# Side-chain substitutions in a nanobody against a Suppressor of fused-like protein

An asparagine sits among leucines on one helix of our target, a polar amide in hydrophobic company. The target is a Suppressor of fused-like domain-containing protein from Branchiibius, possibly just one domain of it, and the binder is a nanobody.

Target sequence: MGLVTRAEDFANHVDALAGKPPANVYYQNLADGTPISALVYQDVPEAGMLIGVTYGLSLLDNPAWTRGRPELLIGVRSTDHRWARAVGLLAVNLTDCPFSYGNVLNFGQPITEESAMDHFVIFAPTLLDQQDFLNVLDAPEGAPAQDVVNIAGIYPIHASEAAAINDGGMEAFWKSGADLYDVTRPPVL

Starting nanobody: DVQLVESGGGLVQPGGSLRLSCAASGDGVLIYAMGWYRQAPGKQRELVATIKFEIKTDYADSVKGRFTISRDNAKNTVYLQMNSLRPEDTAVYYCNAGVDTLEGNYSDYWGQGTLVTVSS

This is the structural model for those sequences.
Amino acid sequence: MGLVTRAEDFANHVDALAGKPPANVYYQNLADGTPISALVYQDVPEAGMLIGVTYGLSLLDNPAWTRGRPELLIGVRSTDHRWARAVGLLAVNLTDCPFSYGNVLNFGQPITEESAMDHFVIFAPTLLDQQDFLNVLDAPEGAPAQDVVNIAGIYPIHASEAAAINDGGMEAFWKSGADLYDVTRPPVL
Amino acid sequence: DVQLVESGGGLVQPGGSLRLSCAASGDGVLIYAMGWYRQAPGKQRELVATIKFEIKTDYADSVKGRFTISRDNAKNTVYLQMNSLRPEDTAVYYCNAGVDTLEGNYSDYWGQGTLVTVSS
């Protein structure tokens, strides 16, 4: 019916994928005070993992985004919600940046005490099937119809891996067989 | 809190080159952007170059093609390579860091400035 907001539609989609409501919702504010949400799901897809998913980034008009409007997803083997909060913080600071698979994001410091990873790379969300991360919402009101919403994966990586990806692309990292969800793994590059 | 340590300014002849450096450090913060501004005597501070997340660079029109901004991931340091310098590039150059936190607080931090003089 017409009683569900766009935010509720998105949250219902992700809740269904997670099989539960979020354990918490965090907010990060844009410079103008507009919030972007980070929905946190604990013990998904299995015990000891969390998933963080943003909502609100896709509402922003950025001409450099030519392959749909992103929302971000992180999955890590951790119980520390700071991983999901970090993705929300990245989102509010990407609003005027280009966005493509293989882009590296320098967070500038480790997220938790147990991990040395201080960078992220954007890629397809390996925890989801394609039908669950592409075209998850139609274009926002007033946007071109092709500006559908896609969920993109955010993966913690080491500084050395970020440098290698920037130098030679994703292929070596992807072929390394790195455990993408293990935030305590040693560098593979 | 963020500290910015600048170096690399000096006197150079027209057509010469300089490389400015700015190292940033801070606890519990995202340094999402770093950049350089400049202020000539009697003029307003103006943007020279910025780099955001290593994926978005912006340059003032007056320096495009001559100046290159880059960021060293391992050192959290931003560089400004200034080539083909002109007398009108003479100014105090300031490092800037755009900072945000997990609590949603953002702020800008500024260095003390380094003087670049381009004179024959």
């Amino acid at each position: 019916m017409g009683l569900v907001t766009r935010a509720e539609d998105f949250a219902n989609h992700v809740d269904a994928l997670a099989g539960k409501p979020p354990a918490n919702v965090y907010y990060q504010n844009l410079a103008d005070g507009t919030p972007i949400s980070a929905l946190v799901y604990q013990d998904v897809p299995e015990a000891g993992m969390l998933i963080g998913v943003t909502y609100g980034l896709s509402l922003l008009d950025n001409p450099a985004w030519t392959r749909g409007r992103p929302e971000l997803l992180i999955g890590v083997r951790s119980t520390d919600h700071r991983w999901a909060r970090a993705v929300g913080l990245l989102a509010v600071n990407l609003t005027d940046c280009p966005f493509s698979y293989g882009n590296v994001l320098n967070f500038g410091q480790p997220i938790t005490e147990e991990s040395a990873m201080d960078h992220f790379v954007i890629f397809a969300p390996t925890l989801l099937d394609q039908q669950d991360f592409l075209n998850v919402l139609d274009a926002p009101e007033g946007a071109p119809a092709q500006d559908v919403v896609n969920i993109a994966g955010i993966y913690p990586i080491h500084a050395s891996e970020a440098a290698a990806i920037n130098d030679g692309g994703m292929e070596a990292f992807w072929k390394s067989g790195a455990d993408l969800y293990d935030v305590t793994r040693p560098p593979v590059l | 809190d963020v500290q910015l340590v600048e170096s690399g300014g000096g006197l150079v002849q027209p057509g010469g080159s300089l490389r400015l450096s700015c190292a940033a450090s801070g606890d519990g913060v995202l340094i999402y952007a770093m950049g350089w501004y400049r202020q000539a005597p009697g003029k307003q501070r103006e943007l020279v170059a910025t780099i955001k997340f290593e994926i978005k660079t912006d340059y003032a029109d007056s320096v495009k093609g001559r100046f290159t901004i880059s960021r060293d991931n391992a050192k959290n340091t931003v560089y400004l390579q200034m080539n083909s310098l002109r007398p009108e590039d003479t100014a105090v150059y300031y490092c800037n860091a755009g900072v945000d936190t997990l609590e949603g607080n953002y702020s800008d931090y500024w260095g003390q400035g380094t003087l670049v003089t381009v004179s024959s």

Residues are numbered sequentially along each chain, without an antibody numbering scheme. The asparagine is the target's Asn93, flanked by Leu89, Leu90 and Leu94, with strands and loops completing the site.

All structures here are computed, as is every verdict on whether binding rises, falls or holds steady. Each mutant is compared with the parent sequence, meaning the best design so far. All substitutions are in the binder, and they come in pairs, so neither member can be judged alone. The starting nanobody has no reliable modelled position on the target, which leaves its contacts unknown.

## Phe53→Tyr + Lys56→Arg

Both residues lie in CDR2, the second binding loop. The binder carrying these substitutions is predicted to underperform the parent sequence. Its placement stays uncertain, so we cannot trace the loss to either the added hydroxyl or the larger cationic group.

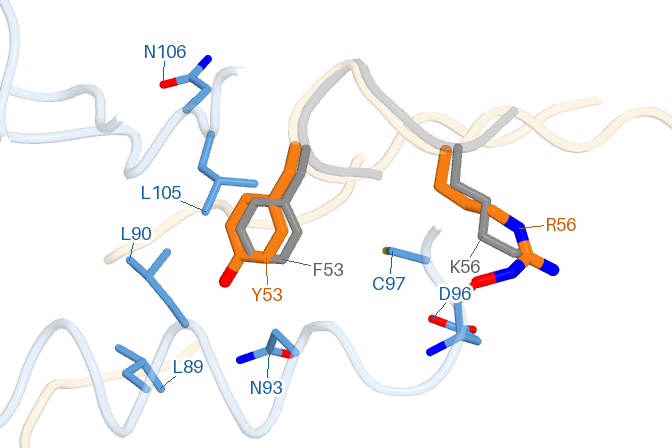
Phe53→Tyr + Lys56→Arg with target residues including Asn93, Asp96 and Leu105; old side chains are gray, new ones orange and target residues blue. Dashes in these pictures mark polar contacts in a single prediction; some don't hold up in repeat predictions, and the text doesn't count them.

## Phe53→Ser + Leu102→Phe

Here CDR2 loses an aromatic ring and CDR3 gains one. The calculation suggests poorer binding. No dependable pose emerges to show which change is responsible.

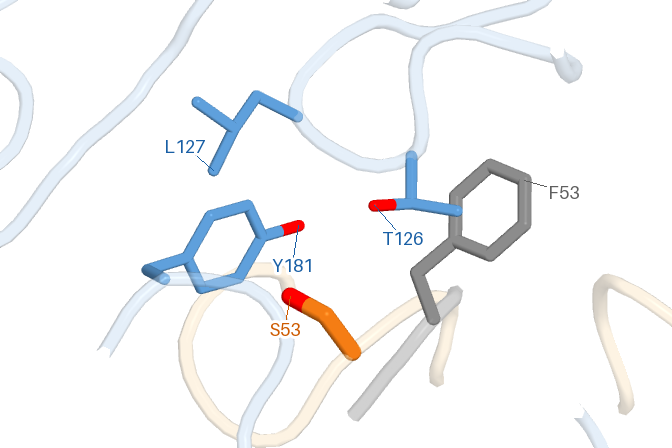
Phe53→Ser with the target's Thr126, Leu127 and Tyr181, the parent overlaid on the mutant's pose.

## Ile31→Met + Thr101→Val

A branched CDR1 side chain becomes a flexible one, and a CDR3 hydroxyl becomes a methyl. The pair is predicted to make the nanobody bind worse. The slightly more hydrophobic CDR3 comes with no clear docking position.

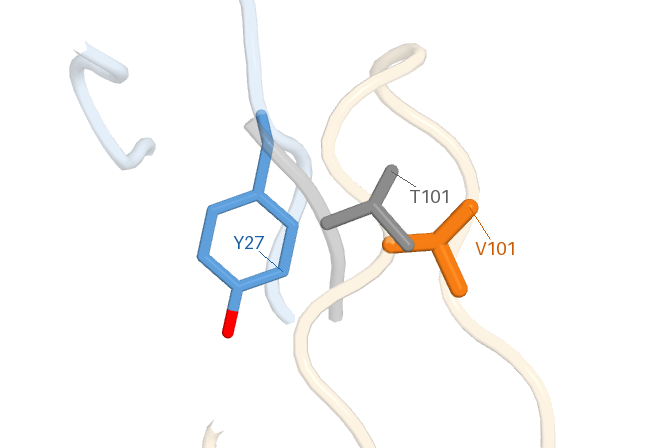
Thr101→Val with the target's Tyr27, the parent overlaid on the mutant's pose.

## Tyr32→Lys + Ile55→Ser

This mutant trades a CDR1 ring for a positive charge and a CDR2 isoleucine for a small alcohol. Predicted affinity is reduced. Lost nonpolar surface could be the cause, but there are no trustworthy contacts to check.

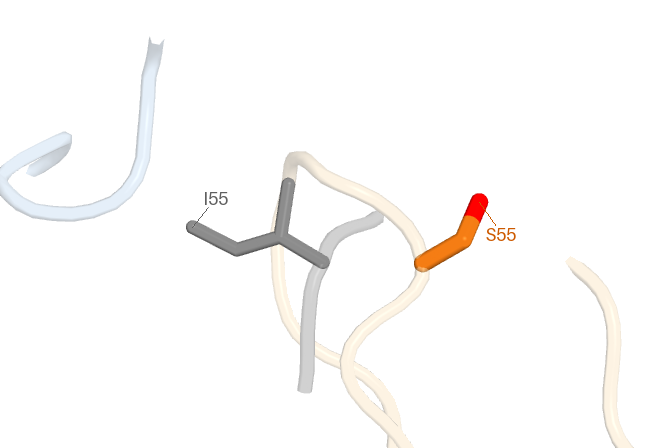
Ile55→Ser, the parent overlaid on the mutant's pose, with no target residue close enough to draw.

## Val29→Leu + Phe53→Val

Position 29 in CDR1 grows by a carbon, while position 53 in CDR2 shrinks but stays nonpolar. The changes seem to hurt modelled binding. The pose remains unresolved, and keeping position 53 hydrophobic is not sufficient in this pairing.

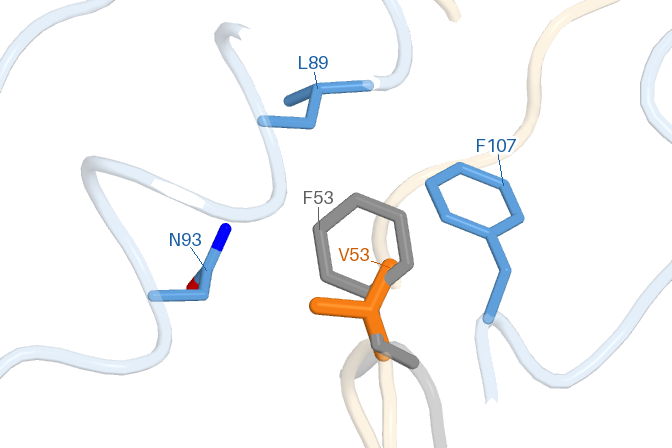
Phe53→Val with the target's Leu89, Asn93 and Phe107, the parent overlaid on the mutant's pose.

## Val29→Asn + Phe53→Tyr

Tyrosine returns to position 53, now with a polar amide in CDR1. This binder is expected to fall short of the parent sequence, and it cannot be placed reliably. Tyr53 has now fared poorly with two different partners, which casts suspicion on it without isolating it.

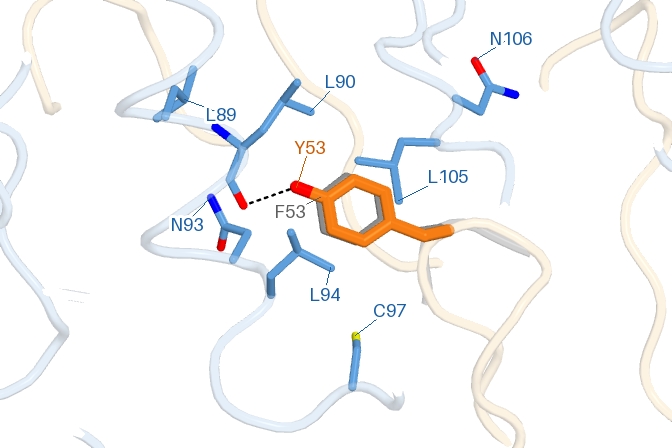
Val29→Asn + Phe53→Tyr, showing Tyr53 with target residues including Leu90, Asn93, Leu94 and Leu105.

## Leu30→Thr + Tyr106→Met

A CDR1 leucine becomes smaller and more polar, and a CDR3 tyrosine becomes a flexible thioether. Modelling points to weaker binding. Both side chains lose bulk, though no defined interface tells us whether that matters.

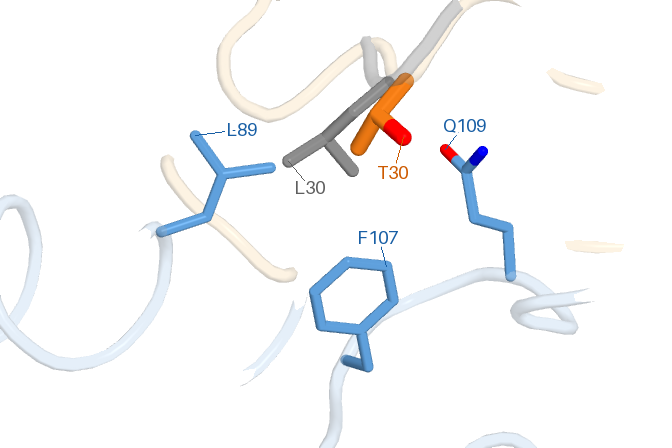
Leu30→Thr with the target's Leu89, Phe107 and Gln109, the parent overlaid on the mutant's pose.

## Leu30→Ile + Phe53→Gln

Isoleucine moves the branch at position 30 closer to the backbone, and glutamine replaces the ring at 53 with an amide. In the prediction, this makes the nanobody a worse binder. Its orientation is too uncertain to offer a reason.

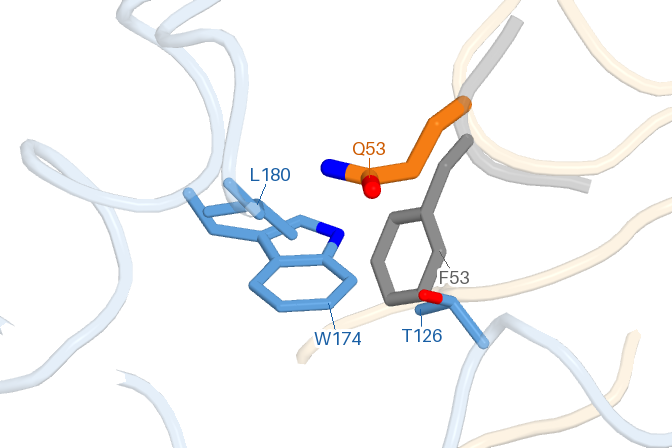
Phe53→Gln with the target's Thr126, Trp174 and Leu180, the parent overlaid on the mutant's pose.

## Tyr32→Asp + Phe53→Asn

Aromatic residues in CDR1 and CDR2 both give way to short polar ones. Computed affinity drops. Such groups are costly to bury without hydrogen-bond partners, but with the complex undefined that explanation is a guess.

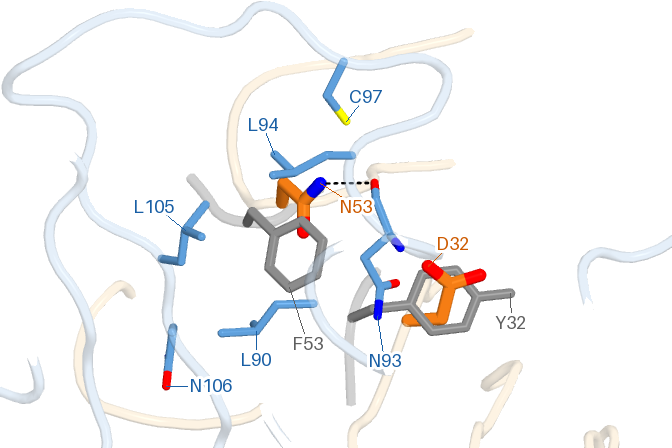
Tyr32→Asp + Phe53→Asn with target residues including Leu90, Asn93 and Leu94.

## Lys52→Tyr + Phe53→Trp

Neighboring CDR2 positions receive large aromatic side chains, at the cost of a positive charge. The combination appears to harm predicted binding. Extra ring surface does not settle the nanobody on the target.

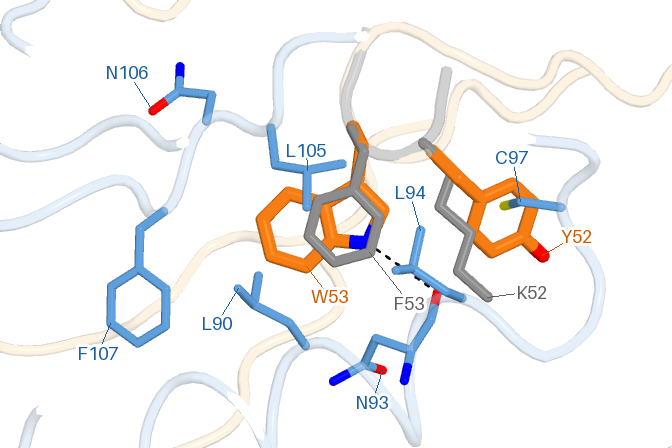
Lys52→Tyr + Phe53→Trp with target residues including Asn93, Cys97, Leu105 and Phe107.

## Thr101→Ser + Asn105→Gly

Two CDR3 residues are trimmed, one by a methyl and the other by its whole side chain. The mutant is predicted to roughly match the parent sequence, which is retained. Neither docks convincingly, so the tie says little about these positions in a well-formed interface.

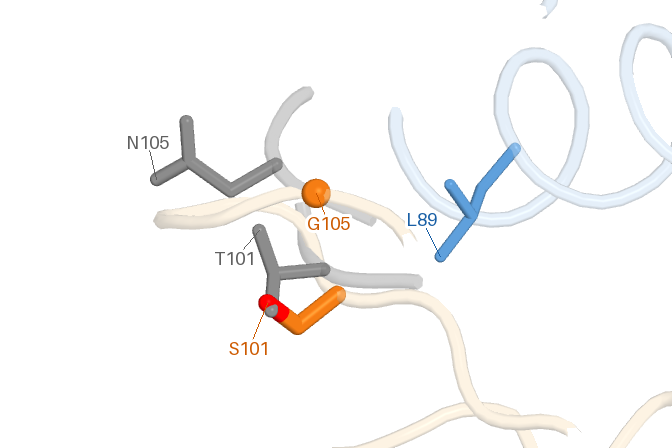
Thr101→Ser + Asn105→Gly with the target's Leu89.

## Asp27→Asn + Leu102→Tyr

CDR1 loses a negative charge, and a CDR3 leucine becomes a phenol. The computed result suggests poorer binding, again without a secure pose. Both aromatics tried at position 102 have come in losing pairs.

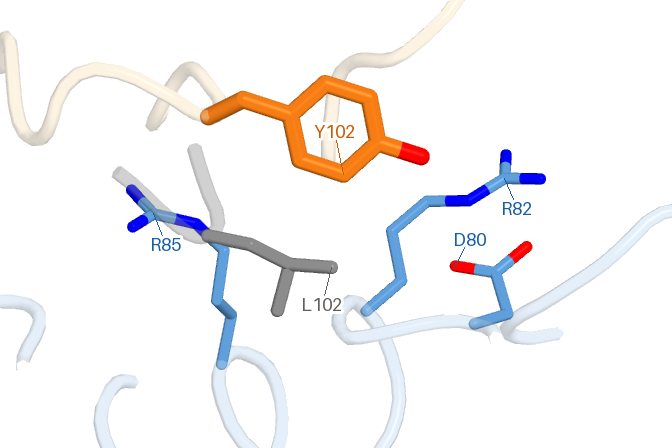
Leu102→Tyr with the target's Asp80, Arg82 and Arg85, the parent overlaid on the mutant's pose.

## Thr101→Ile + Leu102→Ile

These substitutions put two adjacent isoleucines in CDR3. They are expected to make the nanobody bind less well. Branching near the backbone may restrict the loop, but the model is too uncertain to confirm it.

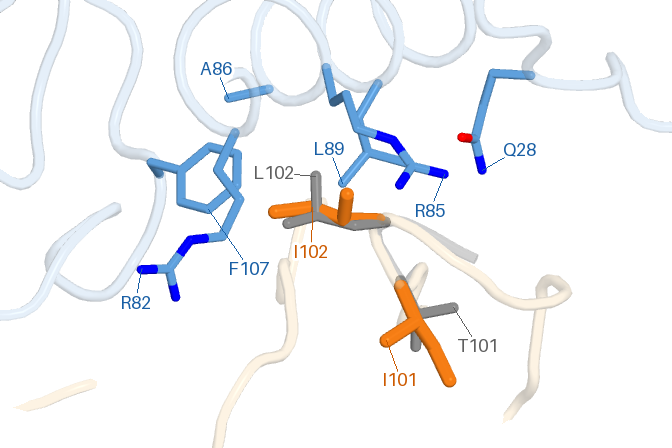
Thr101→Ile + Leu102→Ile with target residues including Arg82, Arg85, Ala86 and Leu89.

## Leu30→Met + Tyr106→Lys

A CDR1 leucine and a CDR3 tyrosine, neither with known contacts, become long, unbranched side chains. Predicted affinity is greatly improved, and this mutant becomes the parent sequence.

We now have an interface to read. The binder's Met30 rests against the target's Leu89, Asn93 and Phe107, while its Lys106 hydrogen-bonds to Asn93. Methionine may adapt to this surface more easily than the branched leucine, threonine or isoleucine. Lysine can donate a hydrogen bond at the end of a flexible arm, which the methionine tried at 106 cannot. Either substitution, or both, could account for the gain.

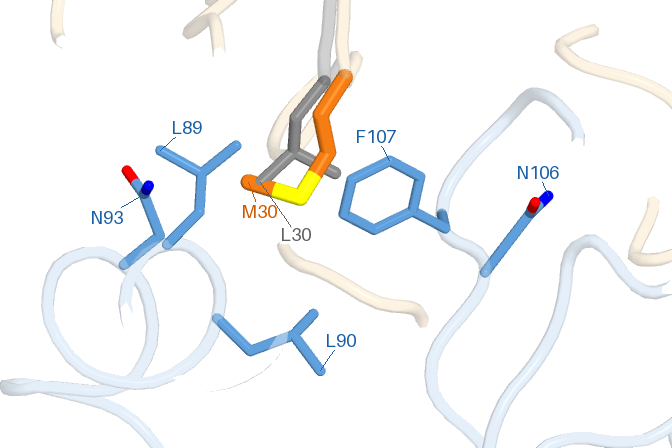
Leu30→Met with target residues including Leu89, Asn93 and Phe107.

## Tyr32→Phe + Thr57→Ile

In the new parent, Tyr32 of CDR1 lies against the target's Asn93, and Thr57 of CDR2 has no consistent contact with the target. The pair seems to help modelled binding, and both substitutions are carried forward.

Phe32 keeps the Asn93 contact and adds the target's Leu89 and Phe107. Shedding the hydroxyl plausibly lets the ring settle between these nonpolar side chains, a reading consistent with the poor showing of lysine and aspartate here. The surroundings adjust: the binder's Met30 leaves Leu89 and Asn93, and its Lys56 leaves the target's Pro98. Ile57 makes no lasting contact either, so any contribution from it is probably indirect.

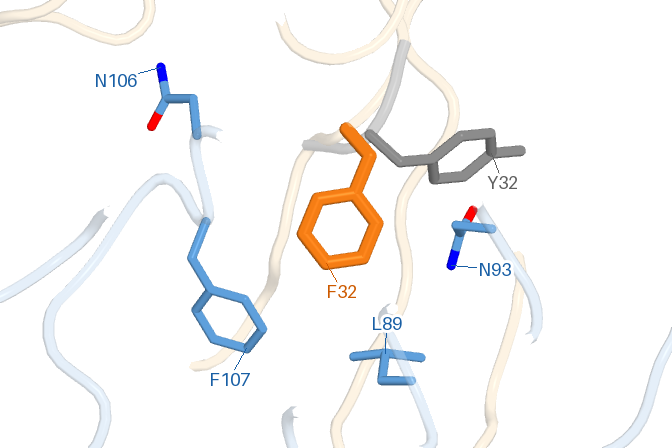
Tyr32→Phe with the target's Leu89, Asn93, Asn106 and Phe107.

## Met30→Phe + Phe32→Asn

Within CDR1, Met30 now touches the target's Phe107 and Gln109, while Phe32 covers Leu89, Asn93 and Phe107. The binder carrying both substitutions is predicted to underperform the parent sequence, so neither is kept.

Phe30 retains methionine's partners and also reaches the target's Leu89 and Ile111, and the binder's framework residue Arg71 meets the target's Asn106. Asn32, however, touches only Asn93. The likely lesson is that contacts gained elsewhere do not replace a ring seated between Leu89 and Phe107, although Phe30 may carry a cost of its own.

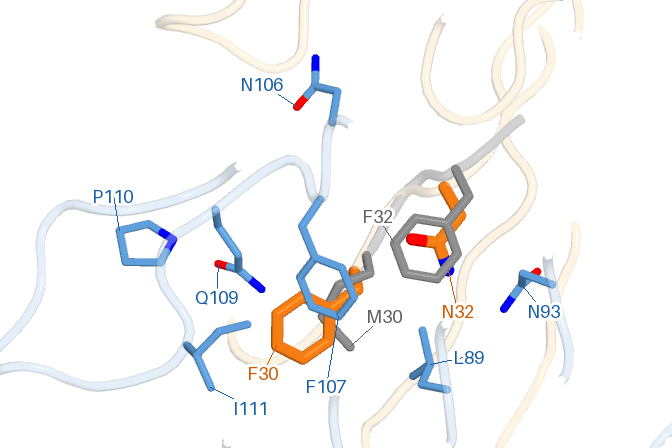
Met30→Phe + Phe32→Asn with target residues including Leu89, Asn93, Phe107, Gln109 and Ile111.

## Lys56→Phe + Val99→Thr

Lys56 in CDR2 packs against the target's loop residues Asp96 and Cys97, while Val99 in CDR3 has no regular partner on the target. The calculation suggests better binding, and the mutant takes over as the parent sequence.

Phe56 spreads across the target's Cys97, Pro98, Phe99, Asn103 and Leu105, where loop and strand form a largely nonpolar patch. A flat ring probably suits it better than the charged lysine or arginine. Nearby, the binder's Glu54 gains packing and a hydrogen bond with the target's Asn106. In exchange, the binder's Val29 loses a backbone hydrogen bond to Gln109, and its Ile55 leaves Cys97. Thr99 forms no persistent contact, making Phe56 the likelier, though unproven, source of the gain.

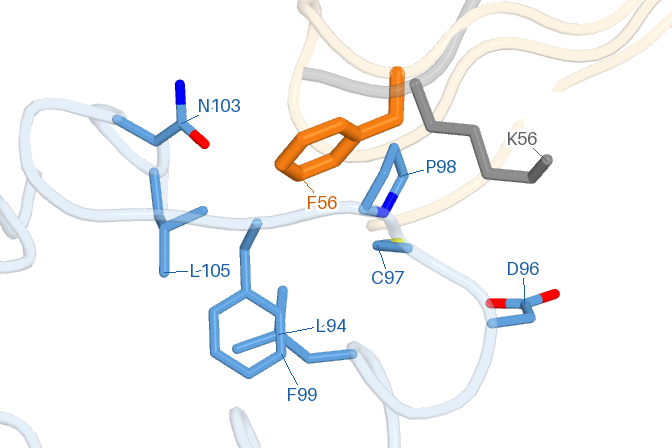
Lys56→Phe with target residues including Cys97, Pro98, Phe99, Asn103 and Leu105.

## Phe56→Leu + Leu102→Thr

Phe56 occupies the patch just described. Leu102 in CDR3 packs against Arg82, Arg85 and Ala86 on the target's helix, and its backbone hydrogen-bonds to the target's Gln28 and Arg85. These substitutions are predicted to make the nanobody bind far worse, and the parent sequence stays.

The mutant no longer has a reliable pose. Leucine offers less flat surface than phenylalanine, and threonine is shorter and more polar than leucine, so two separate anchors may weaken together. We cannot tell which loss matters more.

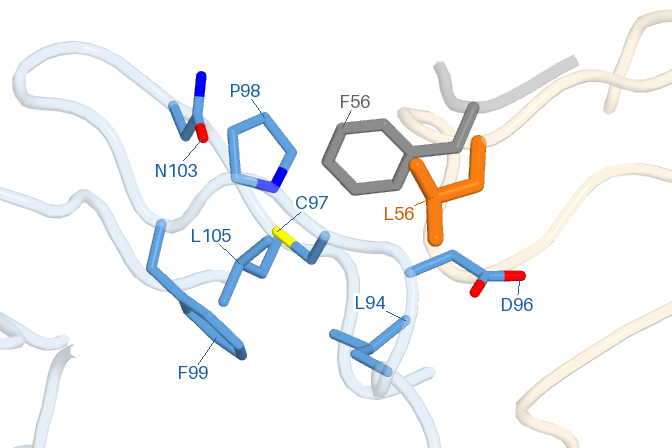
Phe56→Leu with target residues including Cys97, Pro98, Phe99 and Leu105.

## The best design

The best design overall carries Leu30→Met + Tyr32→Phe + Lys56→Phe + Thr57→Ile + Val99→Thr + Tyr106→Lys. It is predicted to bind far better than the starting nanobody, and its interface is modelled with confidence.

Its sequence is: DVQLVESGGGLVQPGGSLRLSCAASGDGVMIFAMGWYRQAPGKQRELVATIKFEIFIDYADSVKGRFTISRDNAKNTVYLQMNSLRPEDTAVYYCNAGTDTLEGNKSDYWGQGTLVTVSS

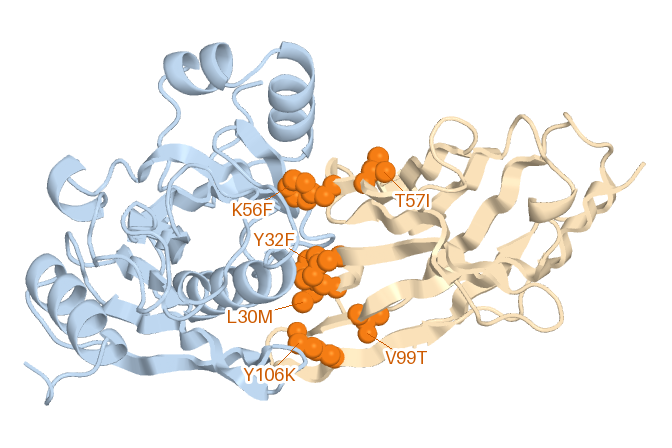
The whole final complex, with the target pale blue, the binder pale orange and side chains that differ from the start as orange spheres.

## What this target wants from a binder

The predictions favor three phenylalanines on the binder. Phe32 covers the target's Leu89, Asn93 and Phe107; Phe53 lies against Leu90, Asn93, Leu94 and Leu105; and Phe56 fills the patch around Pro98 and Phe99. Aliphatic side chains extend this packing, with a flexible Met30 against the target's Phe107 and Gln109, Ile55 against Asn103, and Leu102 against Arg82, Arg85 and Ala86.

The target's polar groups call for partners as well. The binder's Asp100 hydrogen-bonds to Asn93, its Lys52 bonds to the Asn93 backbone and forms a salt bridge with Asp96, and its Glu54 bonds to Asn106. The binder's Ile57, Thr99 and Lys106 come from winning pairs but are not among the final contacts, so their roles remain open.

The predictions argue against small or charged residues at binder position 32, against giving up the ring at 56, and against replacing Phe53 or Leu102, since every mutant altering either of those two is computed to bind worse. These warnings all rest on paired substitutions, many without a reliable pose. What the predictions favor overall is well-fitted nonpolar packing around the target's Asn93, with hydrogen-bond partners for the asparagine itself.